# Nanobody design against a Chromatiaceae nuclear transport factor 2 family protein

Target sequence: MSNHPLALVERYLDALQDHDYDRARHCLADRDFHYESPIGSYDSADEFVRFVALSGGILQRIERRHCFVDGDHVCHWLVLVTQLSEHLATAAVQWAQVRAGRIARIELLFDAHRYRLLFPENASDA

Starting nanobody (numbered sequentially, not by an antibody scheme): EVQLLESGGGEVQPGGSLRLSCAASGFTTNYFMTSWYRQAPGKQREWVSTIIITGGTDYAESVKGRFTISRDNAKNTLYLQMSSLRAEDTAVYYCAKIRRFGLPRPGKAENYQYWGQGTLVTVKP

Backbone model:
């Protein structure tokens, strides 16, 4: 296990869980950053963290089930515990790529179906 | 049909205060993100402040510390409390909403599904 890539991604996850968005931002690349998930994408670490800080009250806990490290690549099997109009626990897989001591890419995969049911796109009769 | 109606605009002296309201009809409590935007004459529409369903808020740097966004879910109404007003705050103020859960950028006007007609705020020189 590489001490630098895994330790960096773990610091990022801890920072998110602790709502310490300055520390989270310091884990992310300043240039050529990309975040992707079923609910959106960002090419700017500053914009990504600003949105995460805005919505940070949704995320209550990040449970780590297992992780795999291959060089600069870190993959986590996670459970994301969130609170919206209801409490949800969602299994997720996060692939992170580290470059020059910073996280340059995050791809988060999870089933967004239950979240979309809470907020239907076509609200003509709301 | 979803409709947004802003009110509370008017003329005010520098340093004064106003509270804007945005009443919504056709909405339920399941919308995700609501924002205030403003547009000064001859300028592009500019993001001012955002509140999301869980209560998180964010502000443009130019208004931070002077403006407060809030909401009253029982009345389905969004507010913008403005204080320490300056001449550069003169603009038509719009409210805008996104219902869809996701990662929308608050400052990207094209992401908003619903817009009001606007209310004029004039800060006298």
């Amino acid at each position: 296990m590489s001490n630098h890539p895994l330790a960096l991604v773990e610091r990022y996850l801890d920072a998110l869980q602790d709502h310490d968005y300055d520390r989270a931002r310091h884990c992310l690349a300043d240039r050529d950053f990309h975040y992707e998930s079923p609910i959106g994408s960002y090419d700017s670490a500053d914009e990504f963290v600003r949105f995460v800080a805005l919505s940070g009250g949704i995320l209550q806990r990040i449970e780590r089930r297992h992780c795999f490290v291959d060089g600069d690549h870190v993959c986590h099997w996670l459970v994301l515990v969130t609170q919206l109009s209801e409490h949800l626990a969602t299994a997720a897989v996060q692939w992170a790529q580290v470059r020059a001591g910073r996280i340059a890419r995050i791809e988060l995969l999870f089933d967004a179906h239950r979240y979309r049911l809470l907020f239907p796109e076509n609200a003509s009769d709301a | 049909e979803v409709q947004l109606l802003e009110s509370g605009g008017g003329e005010v002296q520098p340093g004064g205060s106003l509270r804007l309201s945005c009443a919504a009809s056709g909405f339920t409590t399941n919308y995700f993100m609501t924002s205030w935007y403003r547009q000064a004459p001859g300028k592009q529409r500019e993001w001012v402040s955002t509140i999301i369903i869980t209560g998180g808020t964010d502000y443009a740097e130019s208004v931070k510390g002077r403006f407060t966004i809030s909401r009253d879910n029982a009345k389905n109404t969004l507010y913008l409390q403005m204080s320490s007003l300056r001449a550069e705050d003169t603009a038509v103020y719009y409210c805008a909403k996104i219902r869809r859960f996701g990662l929308p950028r608050p400052g990207k006007a094209e992401n908003y599904q619903y817009w009001g007609q606007g209310t004029l705020v004039t800060v006298k020189p």

All structures and outcomes here are computed predictions; no binding was measured.

## Trial 1: I52->T + G102->P

This trial models I52->T + G102->P, and the pair is predicted to impair binding severely. Binder I52 in CDR2 rests against target L54 and S55, while G102 in CDR3 grazes target I39 and F51. The variant has no reliable placement. Lost hydrophobic surface or a stiffened loop could each be responsible.

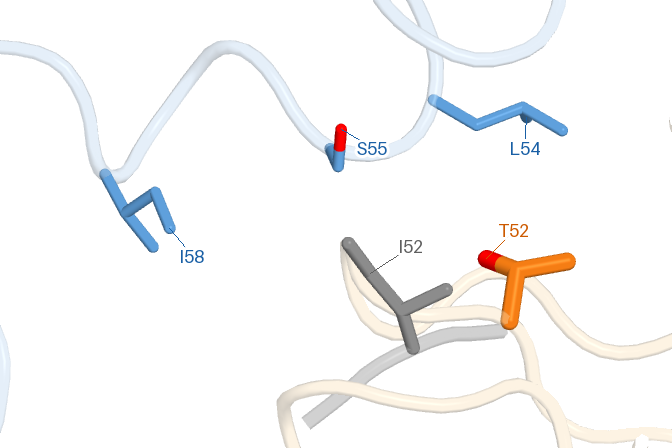
I52->T near target L54, S55 and I58, with the old side chain gray, the new one orange and target residues blue. The close-ups each come from a single predicted structure, whose polar contacts are dashed; the text follows the consensus of the predictions, so the two can differ.

## Trial 2: Y31->F + R99->S

The binder is altered by Y31->F + R99->S, and its predicted grip tightens, making this the working design. Binder position 31 has no consistent contact with either ring. In CDR3, R99 only brushes target F119 and P120, whereas serine settles against target E121. Binder R100 also loses a like-charge encounter with target R116. Reduced repulsion may help, but neither mutation can be credited alone.

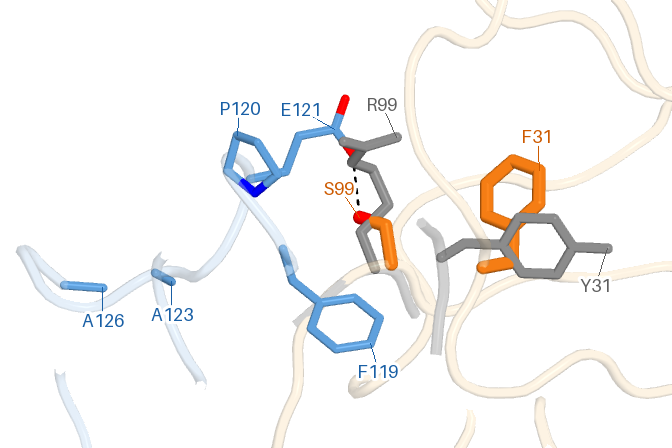
Y31->F + R99->S, with target F119, P120 and E121.

## Trial 3: R105->P

Carrying R105->P, the binder is predicted to bind much like the working design, which stays unchanged. In CDR3, R105 lies against target Y42 and forms a salt bridge with target E47. Proline keeps only the Y42 contact, and binder L103 loses packing against target G40 and Y42. A more rigid loop may offset these losses.

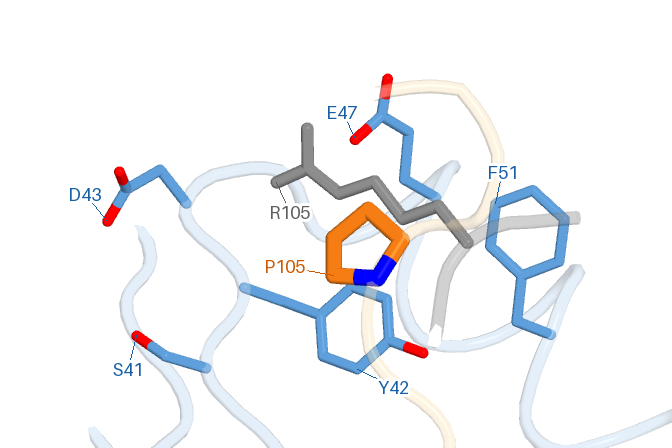
R105->P near target Y42, E47 and F51.

## Trial 4: R105->A

After R105->A, the binder is expected to hold the target far more loosely than the working design does. Alanine removes the charge that pairs with target E47 and much of the surface available to target Y42, and no dependable complex emerges. Unlike proline, it probably offers too little backbone restraint in return.

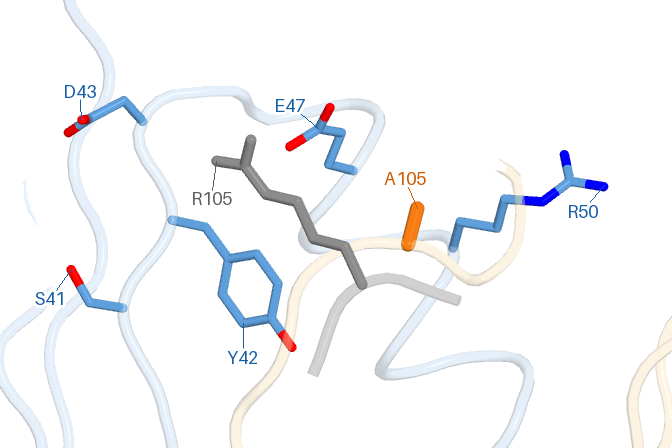
R105->A near target Y42, E47 and R50.

## Trial 5: G107->N

With G107->N, predicted binding gets better, and the mutation joins the working design. The CDR3 glycine has no lasting contact, while asparagine meets target F51. Binder P106 also gains contact with that ring as binder F32 loses it, and binder L103 loses packing against target G40 and Y42. The gain may come from CDR3 fitting more closely around F51.

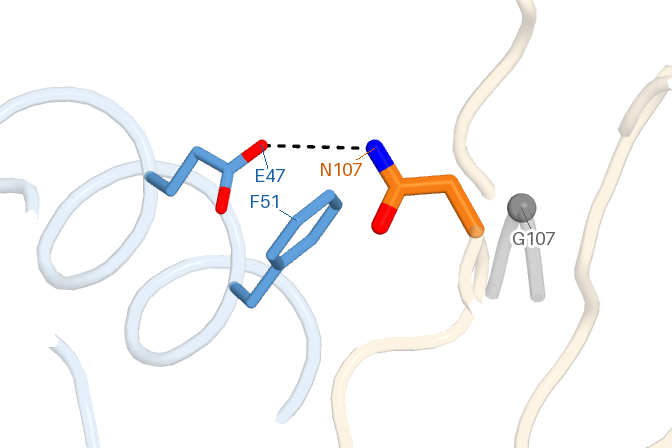
G107->N beside target E47 and F51.

## Trial 6: T29->I

Modeling T29->I suggests greatly impaired binding. In CDR1, T29 sits against target P120, and its backbone hydrogen-bonds to target N122. With isoleucine, the binder's position becomes uncertain. A larger, nonpolar side chain may disturb how CDR1 meets this target loop.

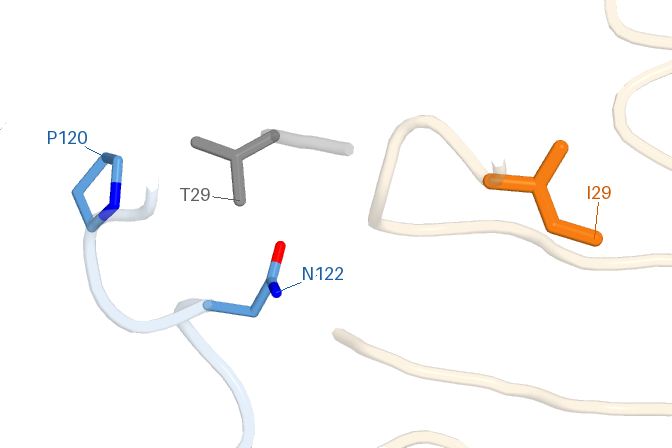
T29->I overlaid on the earlier design's pose, near target P120 and N122.

## Trial 7: R105->W

The mutation R105->W sharply loosens the binder's predicted grip. Tryptophan leans on target R50 in place of arginine's contacts with target Y42 and E47, and the binder shifts. Despite new polar contacts elsewhere, binder F32, Y59 and F101 lose their links to target I58, R50 and L84, respectively. The ring may be too bulky for the original arrangement.

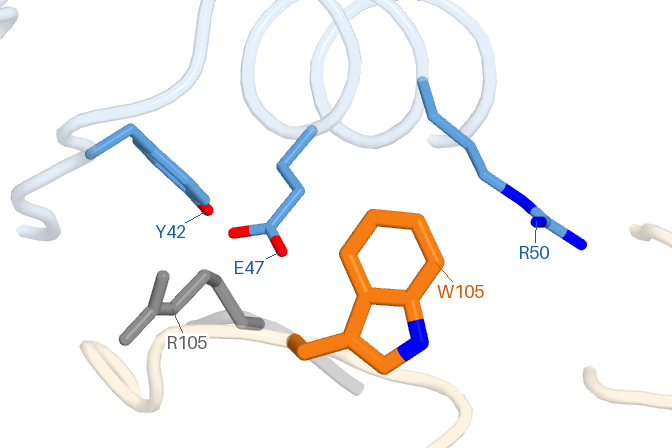
R105->W near target Y42, E47 and R50.

## Trial 8: R105->P

Carrying R105->P, now alongside N107, the binder is predicted to bind far better and becomes the working design. Proline again keeps target Y42 and gives up the salt bridge. This time binder T28 and T54 gain hydrogen bonds to the backbones of target P120 and L54, and framework W47 reaches target F51, although contacts with target L84 and Y35 lapse. Only G107->N separates this variant from that of trial 3, so proline's benefit depends on that neighbor, perhaps through loop shape.

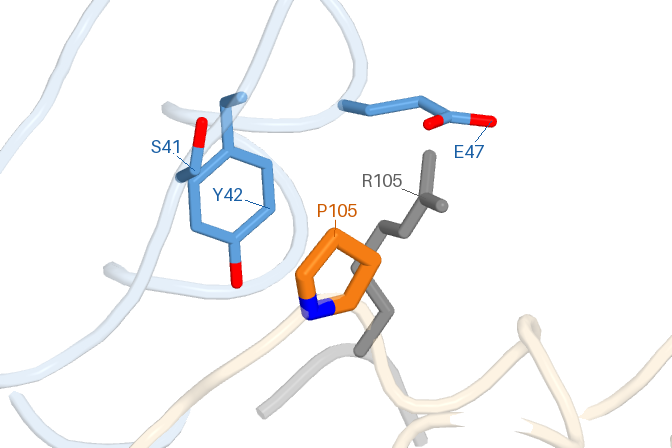
R105->P near target S41, Y42 and E47.

## Trial 9: P104->N

After P104->N, the modeled hold is much looser than the working design's. Both residues skim target I39, G40 and Y42, with asparagine also brushing S41. The hydrogen bonds just gained by binder T28 and T54 disappear, suggesting that this CDR3 proline matters more for shape than for direct contact.

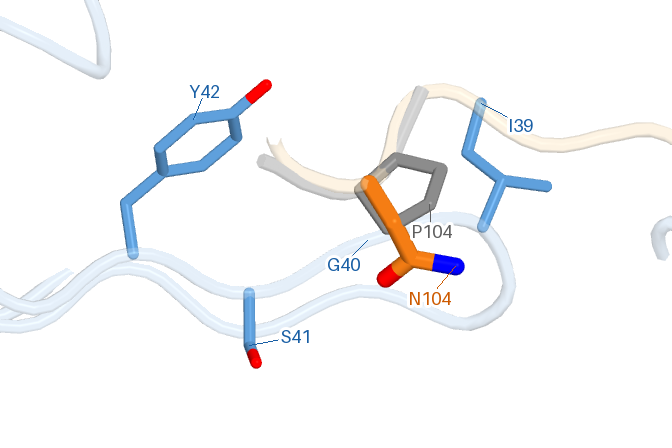
P104->N beside target I39, G40, S41 and Y42.

## Trial 10: P104->L

With P104->L, predicted binding gets much worse. Leucine makes only glancing contact with target Y42 and F51, and the binder moves. Some packing appears elsewhere, but binder T28, W47 and T54 lose their gains from trial 8. Polar and hydrophobic replacements both fare badly, which again points to proline's backbone constraint.

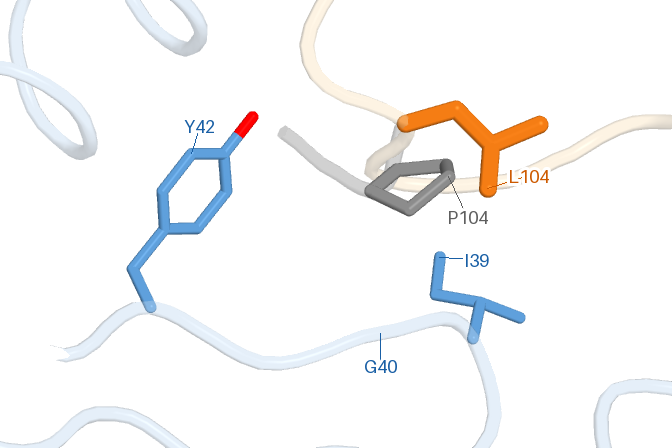
P104->L beside target I39, G40 and Y42.

## Trial 11: I52->Y

The mutation modeled here is I52->Y, and it appears to weaken binding drastically. Isoleucine fits against L54 and S55 on a target helix, whereas the tyrosine variant finds no convincing binding position. There may be too little room for an aromatic ring.

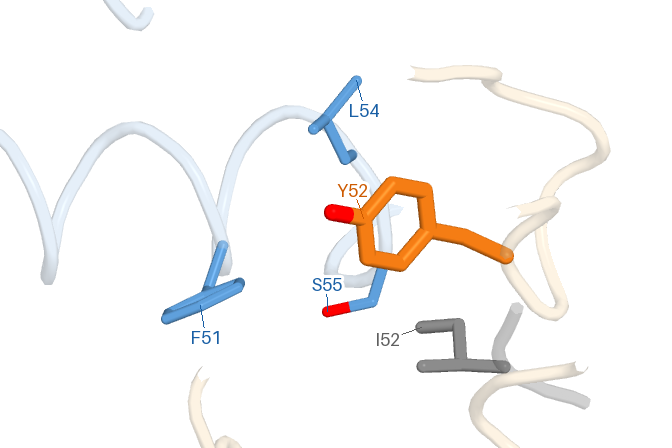
I52->Y near target F51, L54 and S55.

## Trial 12: T57->M + F101->Y

Altered by T57->M + F101->Y, the binder has a much weaker predicted grip. Position 57 in CDR2 scarcely reaches target L54 either way. In CDR3, F101 nestles among target I39, Y115, R116 and F119; tyrosine trades I39 for target A112, and binder F32 loses target I58. A hydroxyl may suit this largely hydrophobic pocket poorly, though the mutations are not tested separately.

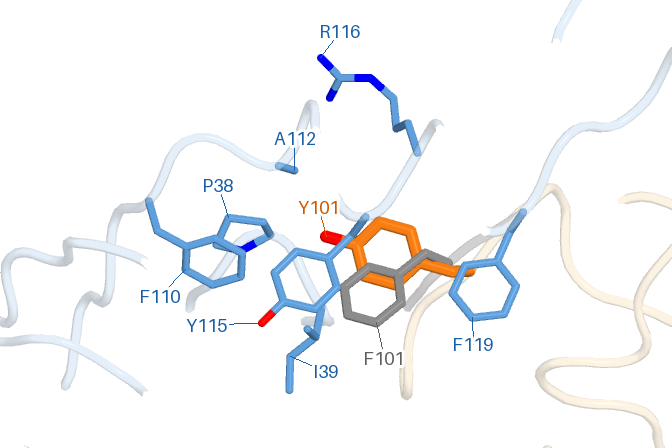
F101->Y among target I39, A112, Y115, R116 and F119.

## Trial 13: Y114->W

Carrying Y114->W, the binder is expected to bind about as well as the working design, which keeps its CDR3 tyrosine. Either residue offers target E121 an aromatic surface and a hydrogen bond, which may explain the tolerance. Binder T28 loses its bond to target P120, and binder T54 its contact with target S55, so those losses alone need not be costly.

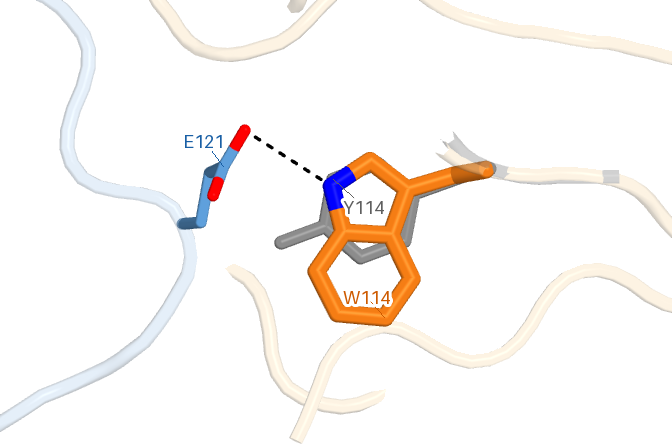
Y114->W beside target E121.

## Trial 14: F27->R

After F27->R, the binder is predicted to hold on more loosely than the working design. The CDR1 phenylalanine lies against target E121, while arginine only grazes E121 and target A123. Binder K97 also loses its salt bridge to E121. The added positive charge seems to disrupt an existing pairing without supplying its own.

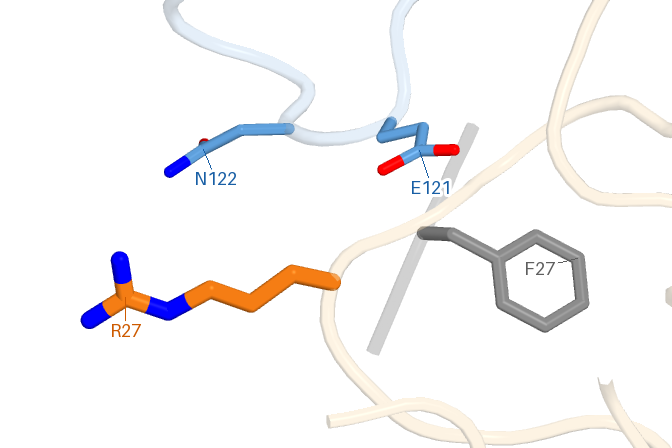
F27->R near target E121 and N122.

## Trial 15: T28->W + L103->Y

With T28->W + L103->Y, computed binding gets far worse. Tryptophan in CDR1 loses threonine's hydrogen bond and close fit to target P120. Tyrosine in CDR3 retains the backbone-mediated bonds to target I39 and Y42, but its side chain leaves I39 for target S55 and I58. Binder F32 loses I58, and binder F101 loses target F119. Either enlargement could cause the decline.

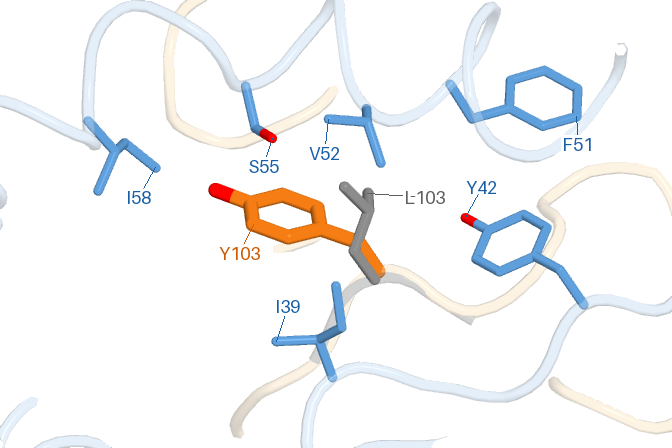
L103->Y among target I39, Y42, S55 and I58.

## Trial 16: F101->I

Modeling F101->I points to heavily impaired binding. Isoleucine keeps contact with target Y115, R116 and F119 but misses target I39, and binder F32 parts from target I58. Tyrosine also misses I39, so the pocket seems to favor phenylalanine's combination of reach and a nonpolar tip.

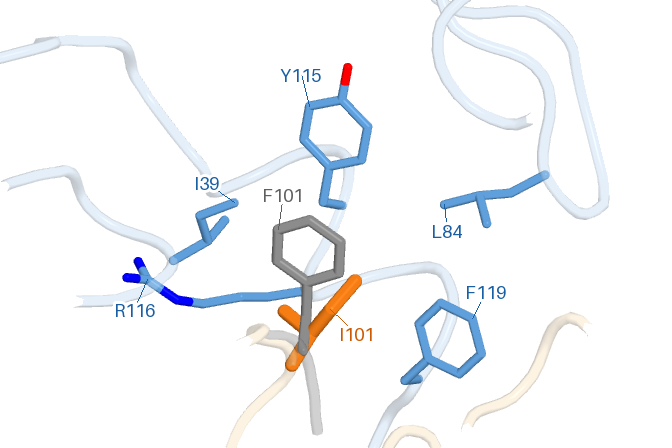
F101->I among target I39, L84, Y115, R116 and F119.

## Trial 17: P105->Y

The binder is altered by P105->Y, and its predicted grip loosens greatly. Tyrosine keeps target Y42 and adds target E47, but the binder repositions. It gains contacts around target E121 and N122, while binder F32 and W47 lose target I58 and F51. As with tryptophan, a large ring here appears to unsettle the wider interface.

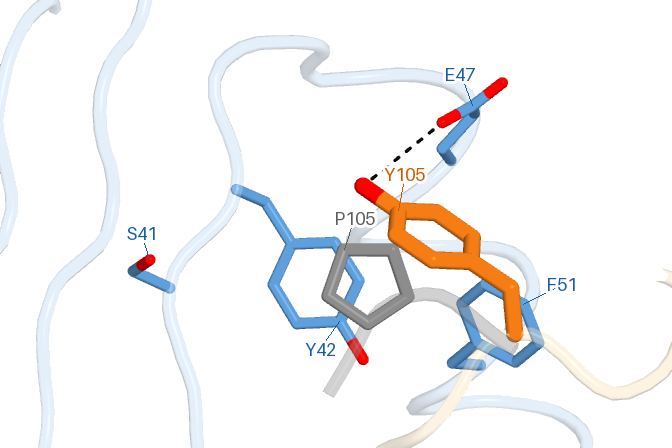
P105->Y near target Y42, E47 and F51.

## The final design

The best design carries Y31->F + R99->S + R105->P + G107->N. It is predicted to bind far better than the starting nanobody, with a confidently modeled interface.

Final sequence: EVQLLESGGGEVQPGGSLRLSCAASGFTTNFFMTSWYRQAPGKQREWVSTIIITGGTDYAESVKGRFTISRDNAKNTLYLQMSSLRAEDTAVYYCAKISRFGLPPPNKAENYQYWGQGTLVTVKP

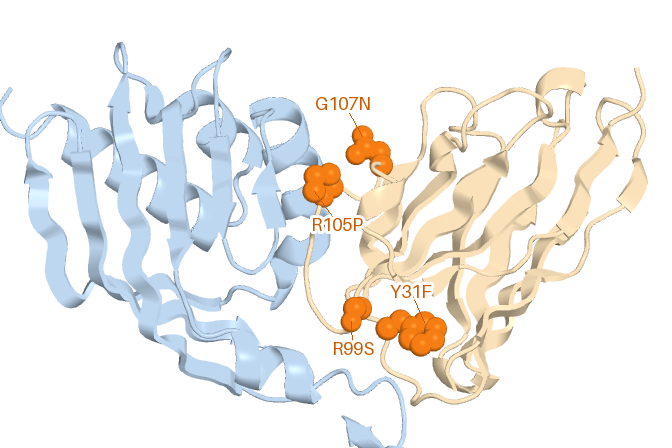
The final complex, with the target pale blue, the binder pale orange and side chains that differ from the start as orange spheres.

## What this target wants from a binder

The predictions favor a hydrophobic, well-restrained CDR3. Binder F101 occupies the pocket formed by target I39, Y115, R116 and F119, while binder L103 bonds through its backbone to target I39 and Y42. Prolines at binder positions 104 to 106 carry the loop past target Y42 and F51. P105 is favored over arginine only with binder N107, which in the final design touches F51 and hydrogen-bonds to target E47.

Elsewhere, the favored design sets compact I52 and T54, with aromatic F32 and W47, against the target's helical surface from R50 to I58, and binder D58 pairs with R50. Binder T28 and T29 offer small polar side chains near target P120. Target E121 is met by binder K97, F27 and a hydrogen-bonding aromatic residue at 114.

On the binder, the predictions argue against replacing P104 or F101, and against alanine or large aromatics at 105, tyrosine at 52, isoleucine at 29 and arginine at 27. They also support retesting a neutral mutation once a neighbor has changed.